The binder covers a largely hydrophobic surface of a DUF192 domain-containing protein from Paenibacillus, of which the sequence here may be a single domain. A helical stretch forms one side of this surface, and loops bearing aromatic, aliphatic and a few polar side chains form the other. The binder is a helical miniprotein of 72 residues.

Target sequence: MELTIKSKNITLANQVRVADKFATKLVGWIGKKTIHDGEALLIRPCNSIHTFFMKVKIDVLFLNKQNKIVSIKEKMKPYSISHVISEAYIVIECKSGTISKYNIEIGDIVSVV

Starting binder sequence: MNLEELSDRQLIGLLFRKIAARDFGIDPDDEEFKNIENYTDEELEKRGLKEFFEAAEEKSREQIIEQIRALQ

Modelled complex:
């Protein structure tokens, strides 16, 4: 599974985990010391996140049902909670710095290949 | 509730239930989770929850209490 933004000709992740059950959504990245380039966690349905017990910062993309980015959080610190993003249906969590590296913006469409 | 009277494990169970209620809409009195602090490592692993409890056990009770209060 790959996550791409065709309008910018980028592949932001090619090692994607899907979290669609309570335990996988709750655990997320807990216990991981490093998130590598190309890794991502795709959480669905989801419209808010927490980073409790995480060891690393993450970048977060909130997508609507049309896979359009409606909100972003860069370098989200451990032990934080996002507000509910009412339009969001999918959350993508990835390595801190990914949004800046690829100049990802609100309005970009994420394709799942 | 007087958090200072709870054991470390009971505090972790309480934190788990507050996150489950706030972020996932799960009743704090849900029969599967109301006594989650009493689960063995094997029972937690079968439910995919071992990593949460292991991470929580690495924290001081004061840090756990702080997180519980942040979920008010």
């Amino acid at each position: 599974m790959e996550l791409t933004i065709k309008s910018k000709n980028i592949t932001l992740a090619n090692q994607v985990r899907v979290a669609d059950k309570f335990a996988t959504k709750l655990v997320g990245w807990i216990g991981k010391k490093t998130i590598h380039d190309g890794e991502a966690l795709l959480i669905r349905p989801c419209n808010s996140i927490h980073t409790f017990f995480m060891k690393v910062k993450i970048d977060v993309l909130f997508l609507n049902k049309q896979n359009k980015i409606v909100s972003i959080k860069e370098k989200m610190k451990p032990y934080s909670i996002s507000h509910v993003i009412s339009e969001a249906y999918i959350v993508i969590e990835c390595k801190s710095g990914t949004i800046s590296k690829y100049n990802i913006e609100i309005g970009d469409i994420v394709s799942v290949v | 509730m007087n958090l200072e009277e709870l054991s470390d494990r009971q505090l972790i169970g309480l934190l788990f239930r507050k996150i489950a209620a706030r972020d996932f809409g799960i009743d704090p009195d849900d029969e599967e989770f109301k006594n989650i602090e009493n689960y063995t490592d094997e029972e937690l692993e079968k439910r995919g929850l071992k990593e949460f409890f292991e991470a929580a056990e690495e924290k001081s009770r004061e840090q756990i209490i702080e997180q519980i209060r942040a979920l008010q």

At the outset, the binder's first helix reaches from target Phe22 and Leu26 to the loop residues Phe52 and Phe53. Its fourth helix also meets both sides of the site, and its fifth lies against target Phe52, Phe53 and Tyr79. All structures and binding effects are model predictions, and experiments might show otherwise. Each mutant is built on, and compared with, the best design so far, called the incumbent; replacements always refer to the binder.

The mutant p.Arg22Phe + p.Gly48Phe + p.Ala55Met comes out behind the starting design in the prediction. Originally, binder Arg22 rests against target Ile81, Gly48 grazes target Ala23 and Val27, and Ala55 meets target Phe53. Enlarging the two small residues may crowd the interface, but the mutant cannot be placed reliably on the target, so the cause is uncertain.

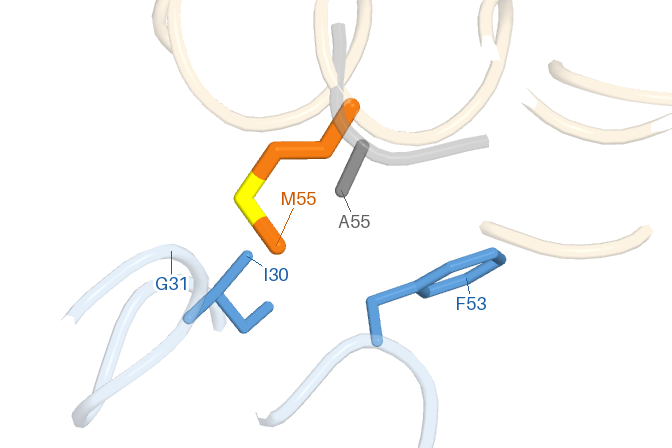
The p.Ala55Met site, with the old side chain in gray, the new one in orange and target Ile30, Gly31 and Phe53 in blue. Throughout, dashed lines are the polar contacts of just the one model drawn; the text follows the consensus of the predictions, so the two can differ.

With p.Ile19Tyr + p.Phe52Leu, predicted binding is reduced. In the incumbent, binder Ile19 touches target Phe52, while the binder's own Phe52 bridges target Leu26 and Phe53. Tyrosine adds bulk and a hydroxyl to one nonpolar contact, and leucine offers less surface to the other. Either could matter, although no dependable bound structure is available to distinguish them.

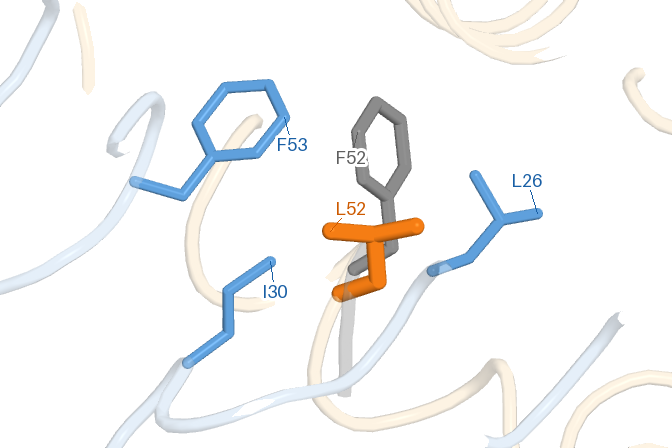
The p.Phe52Leu replacement beside target Leu26, Ile30 and Phe53.

The calculation disfavors p.Ile26Trp + p.Phe33Val + p.Leu49Pro. Binder Ile26 and Phe33 originally adjoin target Phe22, and Leu49 covers target Ala23. The replacements reshape the surroundings of that ring and put a proline, which cannot donate a backbone hydrogen bond, into the fourth helix. Their individual effects are unclear because the mutant's placement is uncertain.

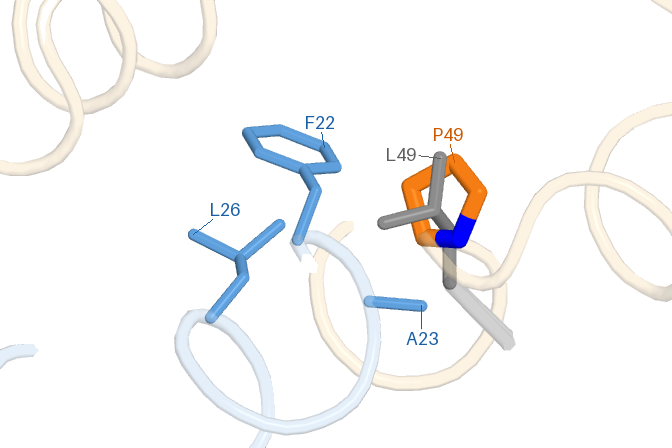
The p.Leu49Pro replacement near target Phe22, Ala23 and Leu26.

The mutant p.Ile19Met + p.Phe33Leu is expected to be a weaker binder. The original residues contact target Phe52 and Phe22, respectively. Both positions stay hydrophobic, which suggests that shape matters as well as polarity, though the modelled complex is too uncertain to confirm this.

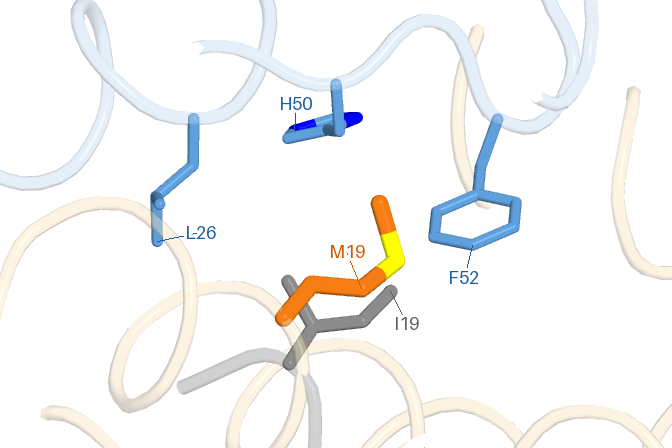
The p.Ile19Met site with target Leu26, His50 and Phe52.

The pair p.Arg22Phe + p.Arg47Tyr is expected to hurt, leaving the starting design as the incumbent. Binder Arg22 lies against target Ile81, and Arg47 only skims target Ala23. Aromatic rings might seem suited to these nonpolar neighbours, but no reliable binding arrangement emerges, and the contacts leave the loss unexplained.

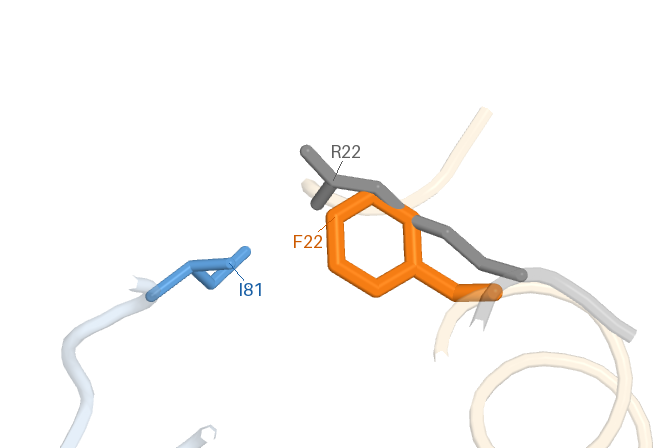
The p.Arg22Phe replacement next to target Ile81.

With p.Gln67Leu + p.Ala70Met, predicted binding is improved. In the fifth helix, binder Leu67 keeps the glutamine's contacts with target Phe52 and Tyr79 and adds Phe53. Binder Met70 reaches target Phe52, Ser80 and Ile81, where alanine made no lasting contact. Nearby, binder Leu15 gains target Phe52, Ile19 gains target His50, and Asp23 forms a hydrogen bond to target Ser48. Fuller nonpolar coverage of the aromatic loops is a plausible cause, although neither replacement can be credited alone. Both are carried forward.

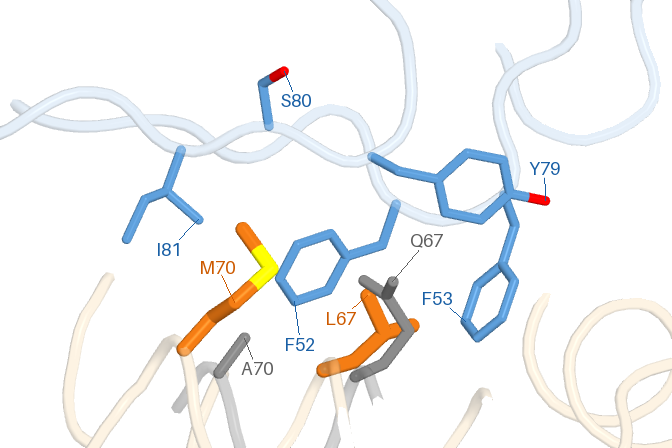
The p.Gln67Leu + p.Ala70Met pair with target Phe52, Phe53, Tyr79, Ser80 and Ile81.

The single replacement p.Asp23Val comes out far ahead in the prediction and joins the incumbent. This first-helix position exchanges its hydrogen bond to target Ser48 for close packing against Ser48 and Ile49. Binder Phe24 also gains target His50, while Arg22 loses a hydrogen bond to the target's Ser82 backbone and Met70 leaves target Ser80. Burying a carboxylate means stripping away its water, a cost that hydrogen bonding may not repay here. Valine presumably fills the space without that penalty.

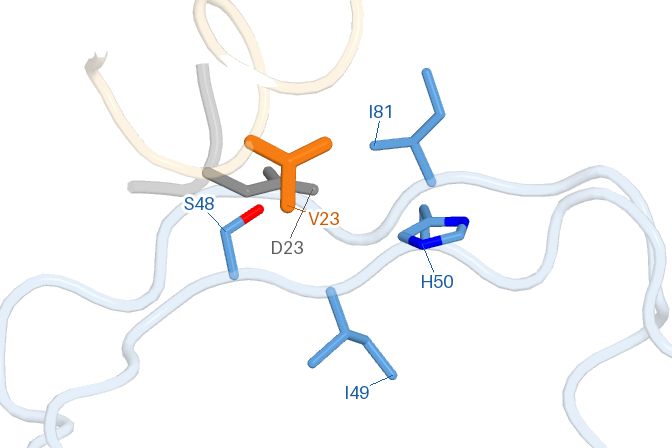
The p.Asp23Val replacement among target Ser48, Ile49, His50 and Ile81.

The mutant p.Phe16Ile + p.Glu51Pro + p.Lys59Ala is favored by the calculation and becomes the incumbent. Binder Ile16 retains target Phe22 and Leu26, and Pro51 retains target Val27. Ala59 gives up the lysine's packing and hydrogen bond with target Tyr79 and only brushes target Phe53. Elsewhere, binder Phe52 gains target Ile30, and Phe24 loses target Leu26. Removing charges beside a hydrophobic surface may help, but the contacts do not clearly account for the gain or assign it to one replacement.

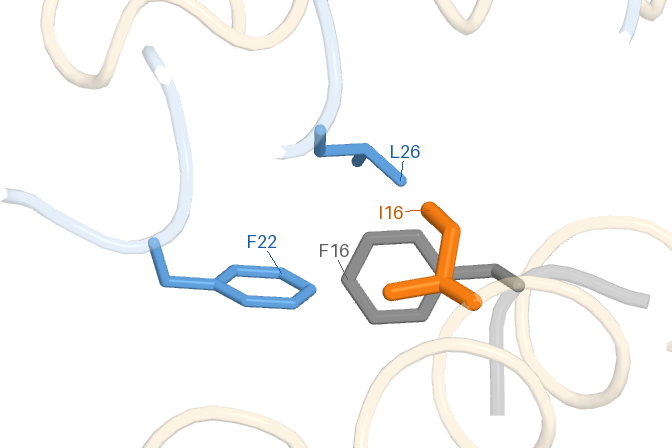
The p.Phe16Ile site facing target Phe22 and Leu26.

For p.Ile26Val + p.Ile64Tyr, predicted binding is reduced. In a binder loop, the shorter Val26 no longer holds contact with target Phe22, and in the fifth helix Tyr64 loses the isoleucine's contact with target Phe53. Binder Ala59 settles against Phe53, apparently without compensating for the lost packing.

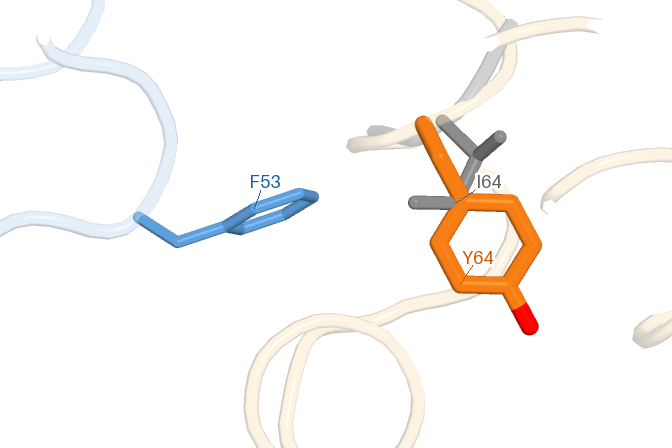
The p.Ile64Tyr replacement and target Phe53.

The mutant p.Ile16Pro + p.Ile26Gln leaves predicted binding essentially unchanged and is not retained. Binder Pro16 still meets target Phe22 and Leu26, whereas Gln26 makes only glancing contact with that phenylalanine. Binder Val23 loses target His50, and Leu71 loses target Ile81. The contacts do not explain why these losses, and a proline within a helix, are tolerated.

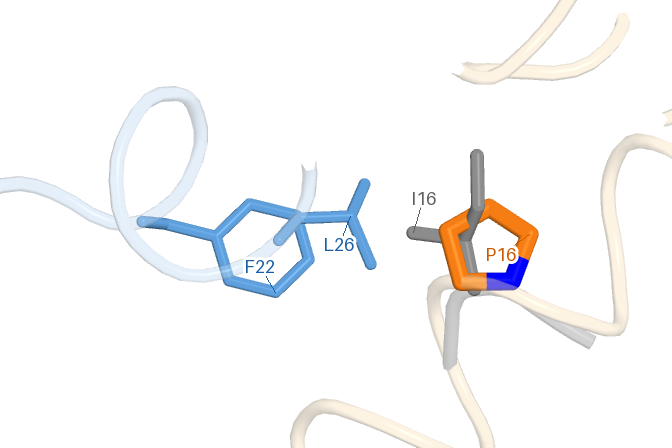
The p.Ile16Pro replacement opposite target Phe22 and Leu26.

On its own, p.Ile19Glu is expected to give a much weaker binder. Binder Ile19 now spans target Leu26 and Phe52; glutamate keeps Leu26 but trades Phe52 for His50. Binder Val23 also loses target Ser48, Ile49 and His50. A charge in this nonpolar location probably disturbs the neighbouring packing, and new contacts, including a hydrogen bond from binder Arg22 to target Ser48, do not offset it.

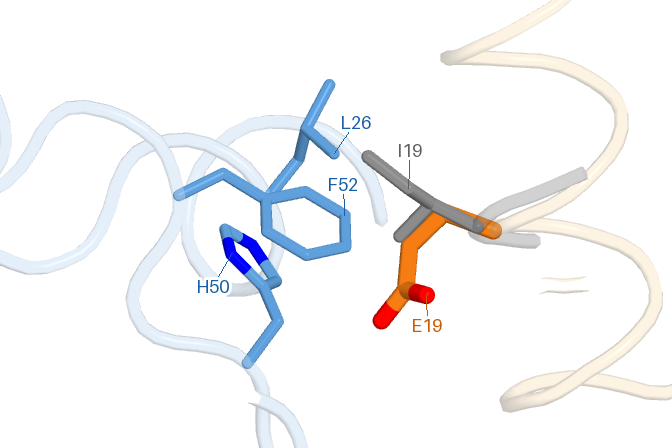
The p.Ile19Glu replacement near target Leu26, His50 and Phe52.

The pair p.Ile26Leu + p.Met70Gln comes out about level in the prediction, so the incumbent stands. Binder Leu26 preserves the contact with target Phe22, and Gln70 preserves that with target Phe52. Each resembles its predecessor in size, which may be enough in this combination despite glutamine's polar tip.

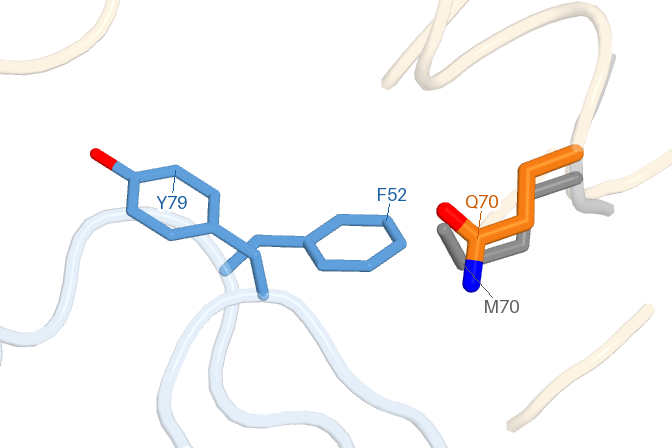
The p.Met70Gln site with target Phe52 and Tyr79.

The mutant p.Phe24Met + p.Ala56Arg is strongly disfavored by the calculation. Binder Met24 keeps target Phe22 and Lys25 but meets Leu26 instead of His50. Arg56 scarcely reaches target Phe53, against which alanine sat, and binder Ala20 loses target Phe22. New polar interactions appear: binder Arg22 hydrogen-bonds to target Ser48 and the Ser82 backbone, and binder Glu58 forms a salt bridge with target Lys55. These seem a poor exchange for the original packing, though either replacement could dominate the loss.

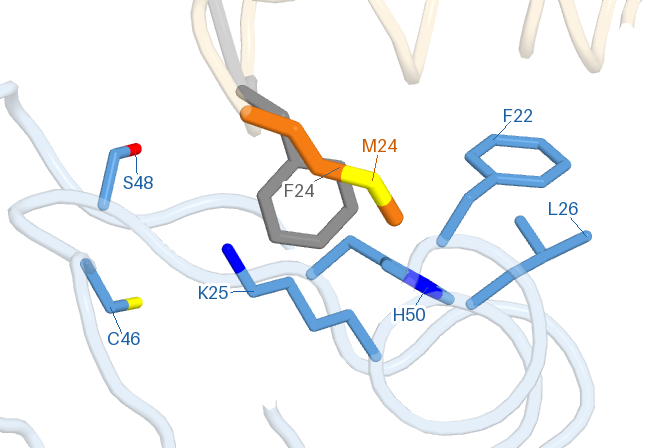
The p.Phe24Met replacement among target Phe22, Lys25, Leu26, Cys46, Ser48 and His50.

With p.Ile19Phe + p.Val23Phe, predicted binding is greatly reduced. Binder Phe19 keeps target Leu26 but leaves Phe52 for Phe22 and His50, while binder Phe23 keeps target Ser48 and Ile49 and loses His50. Further away, binder Phe24, Ile26 and Met70 lose target His50, Phe22 and Phe52, respectively, although some other contacts form. The rings are probably too bulky to fit without rearranging the interface.

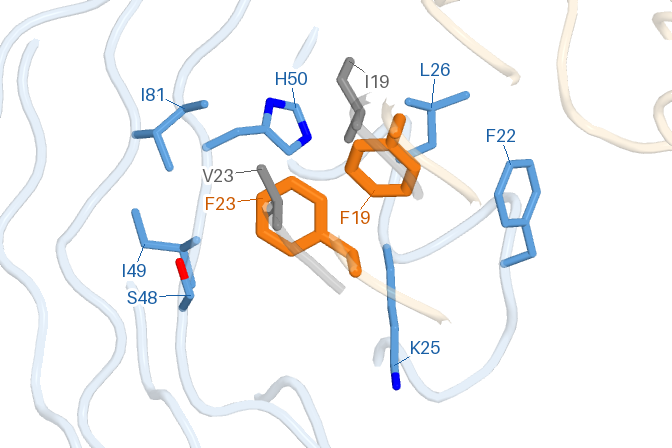
The p.Ile19Phe + p.Val23Phe pair with target Phe22, Lys25, Leu26, Ser48, Ile49, His50 and Ile81.

The replacement p.Ala55Leu comes out behind in the prediction. Leucine retains the alanine's contact with target Phe53 and adds Ile30, and binder Leu49 gains target Phe22. Added contacts do not explain a loss; one possibility is that this fourth-helix position accommodates a larger side chain only with strain.

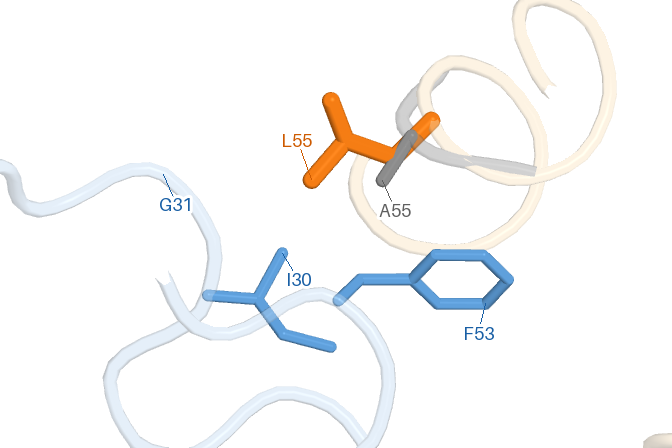
The p.Ala55Leu site beside target Ile30, Gly31 and Phe53.

The mutant p.Val23Glu + p.Phe33Tyr + p.Met70Glu is expected to be a far weaker binder. Binder Glu23 keeps the valine's neighbours and adds hydrogen bonds to the backbone and side chain of target His50, while binder Phe24 loses that histidine. Tyr33 stays against target Phe22, but Glu70 only brushes target Phe52, Tyr79 and Ile81. As with aspartate at position 23, the cost of burying charge may outweigh hydrogen bonding, although the three effects cannot be separated.

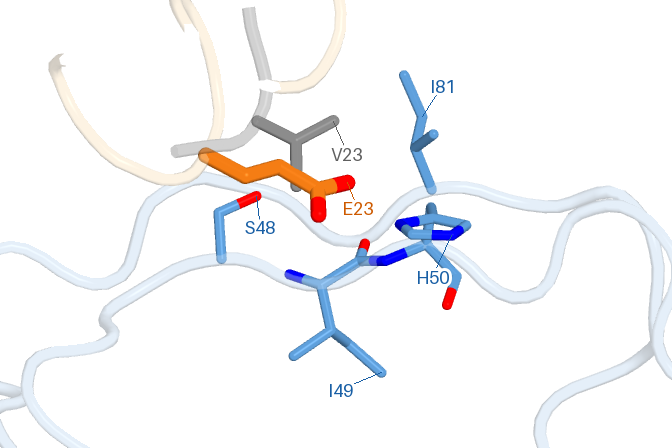
The p.Val23Glu replacement with target Ser48, Ile49, His50 and Ile81.

The best design overall is therefore p.Phe16Ile + p.Asp23Val + p.Glu51Pro + p.Lys59Ala + p.Gln67Leu + p.Ala70Met. It comes out far ahead of the starting design in the prediction, and its interface is modelled with confidence.

Final binder sequence: MNLEELSDRQLIGLLIRKIAARVFGIDPDDEEFKNIENYTDEELEKRGLKPFFEAAEEASREQIIELIRMLQ

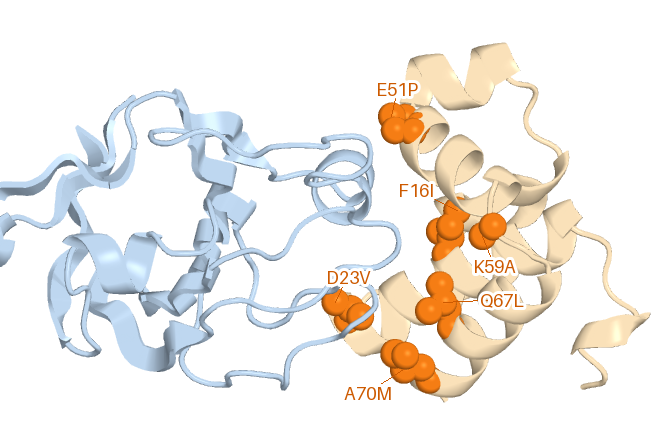
The whole final complex, with the target in pale blue, the binder in pale orange and the side chains that differ from the start as orange spheres.

For this target, the predictions favor a closely fitted hydrophobic face. The clearest preferences lie in the binder's first helix: valine at position 23, against target Ser48, Ile49 and His50, and isoleucine at position 19, between target Leu26 and Phe52. Combined replacements support, less directly, phenylalanine at binder positions 24 and 52 and aliphatic residues at 64 and 67 against the target's aromatic loops. Alanine is preferred at binder position 55, and possibly 56, beside target Phe53, whereas positions 16, 26 and 70 appear more tolerant. The calculation argues against carboxylates at binder positions 19 and 23, aromatic rings at both together, and extra bulk at 55. Nor does it reward hydrogen bonds or salt bridges gained at the expense of nonpolar fit.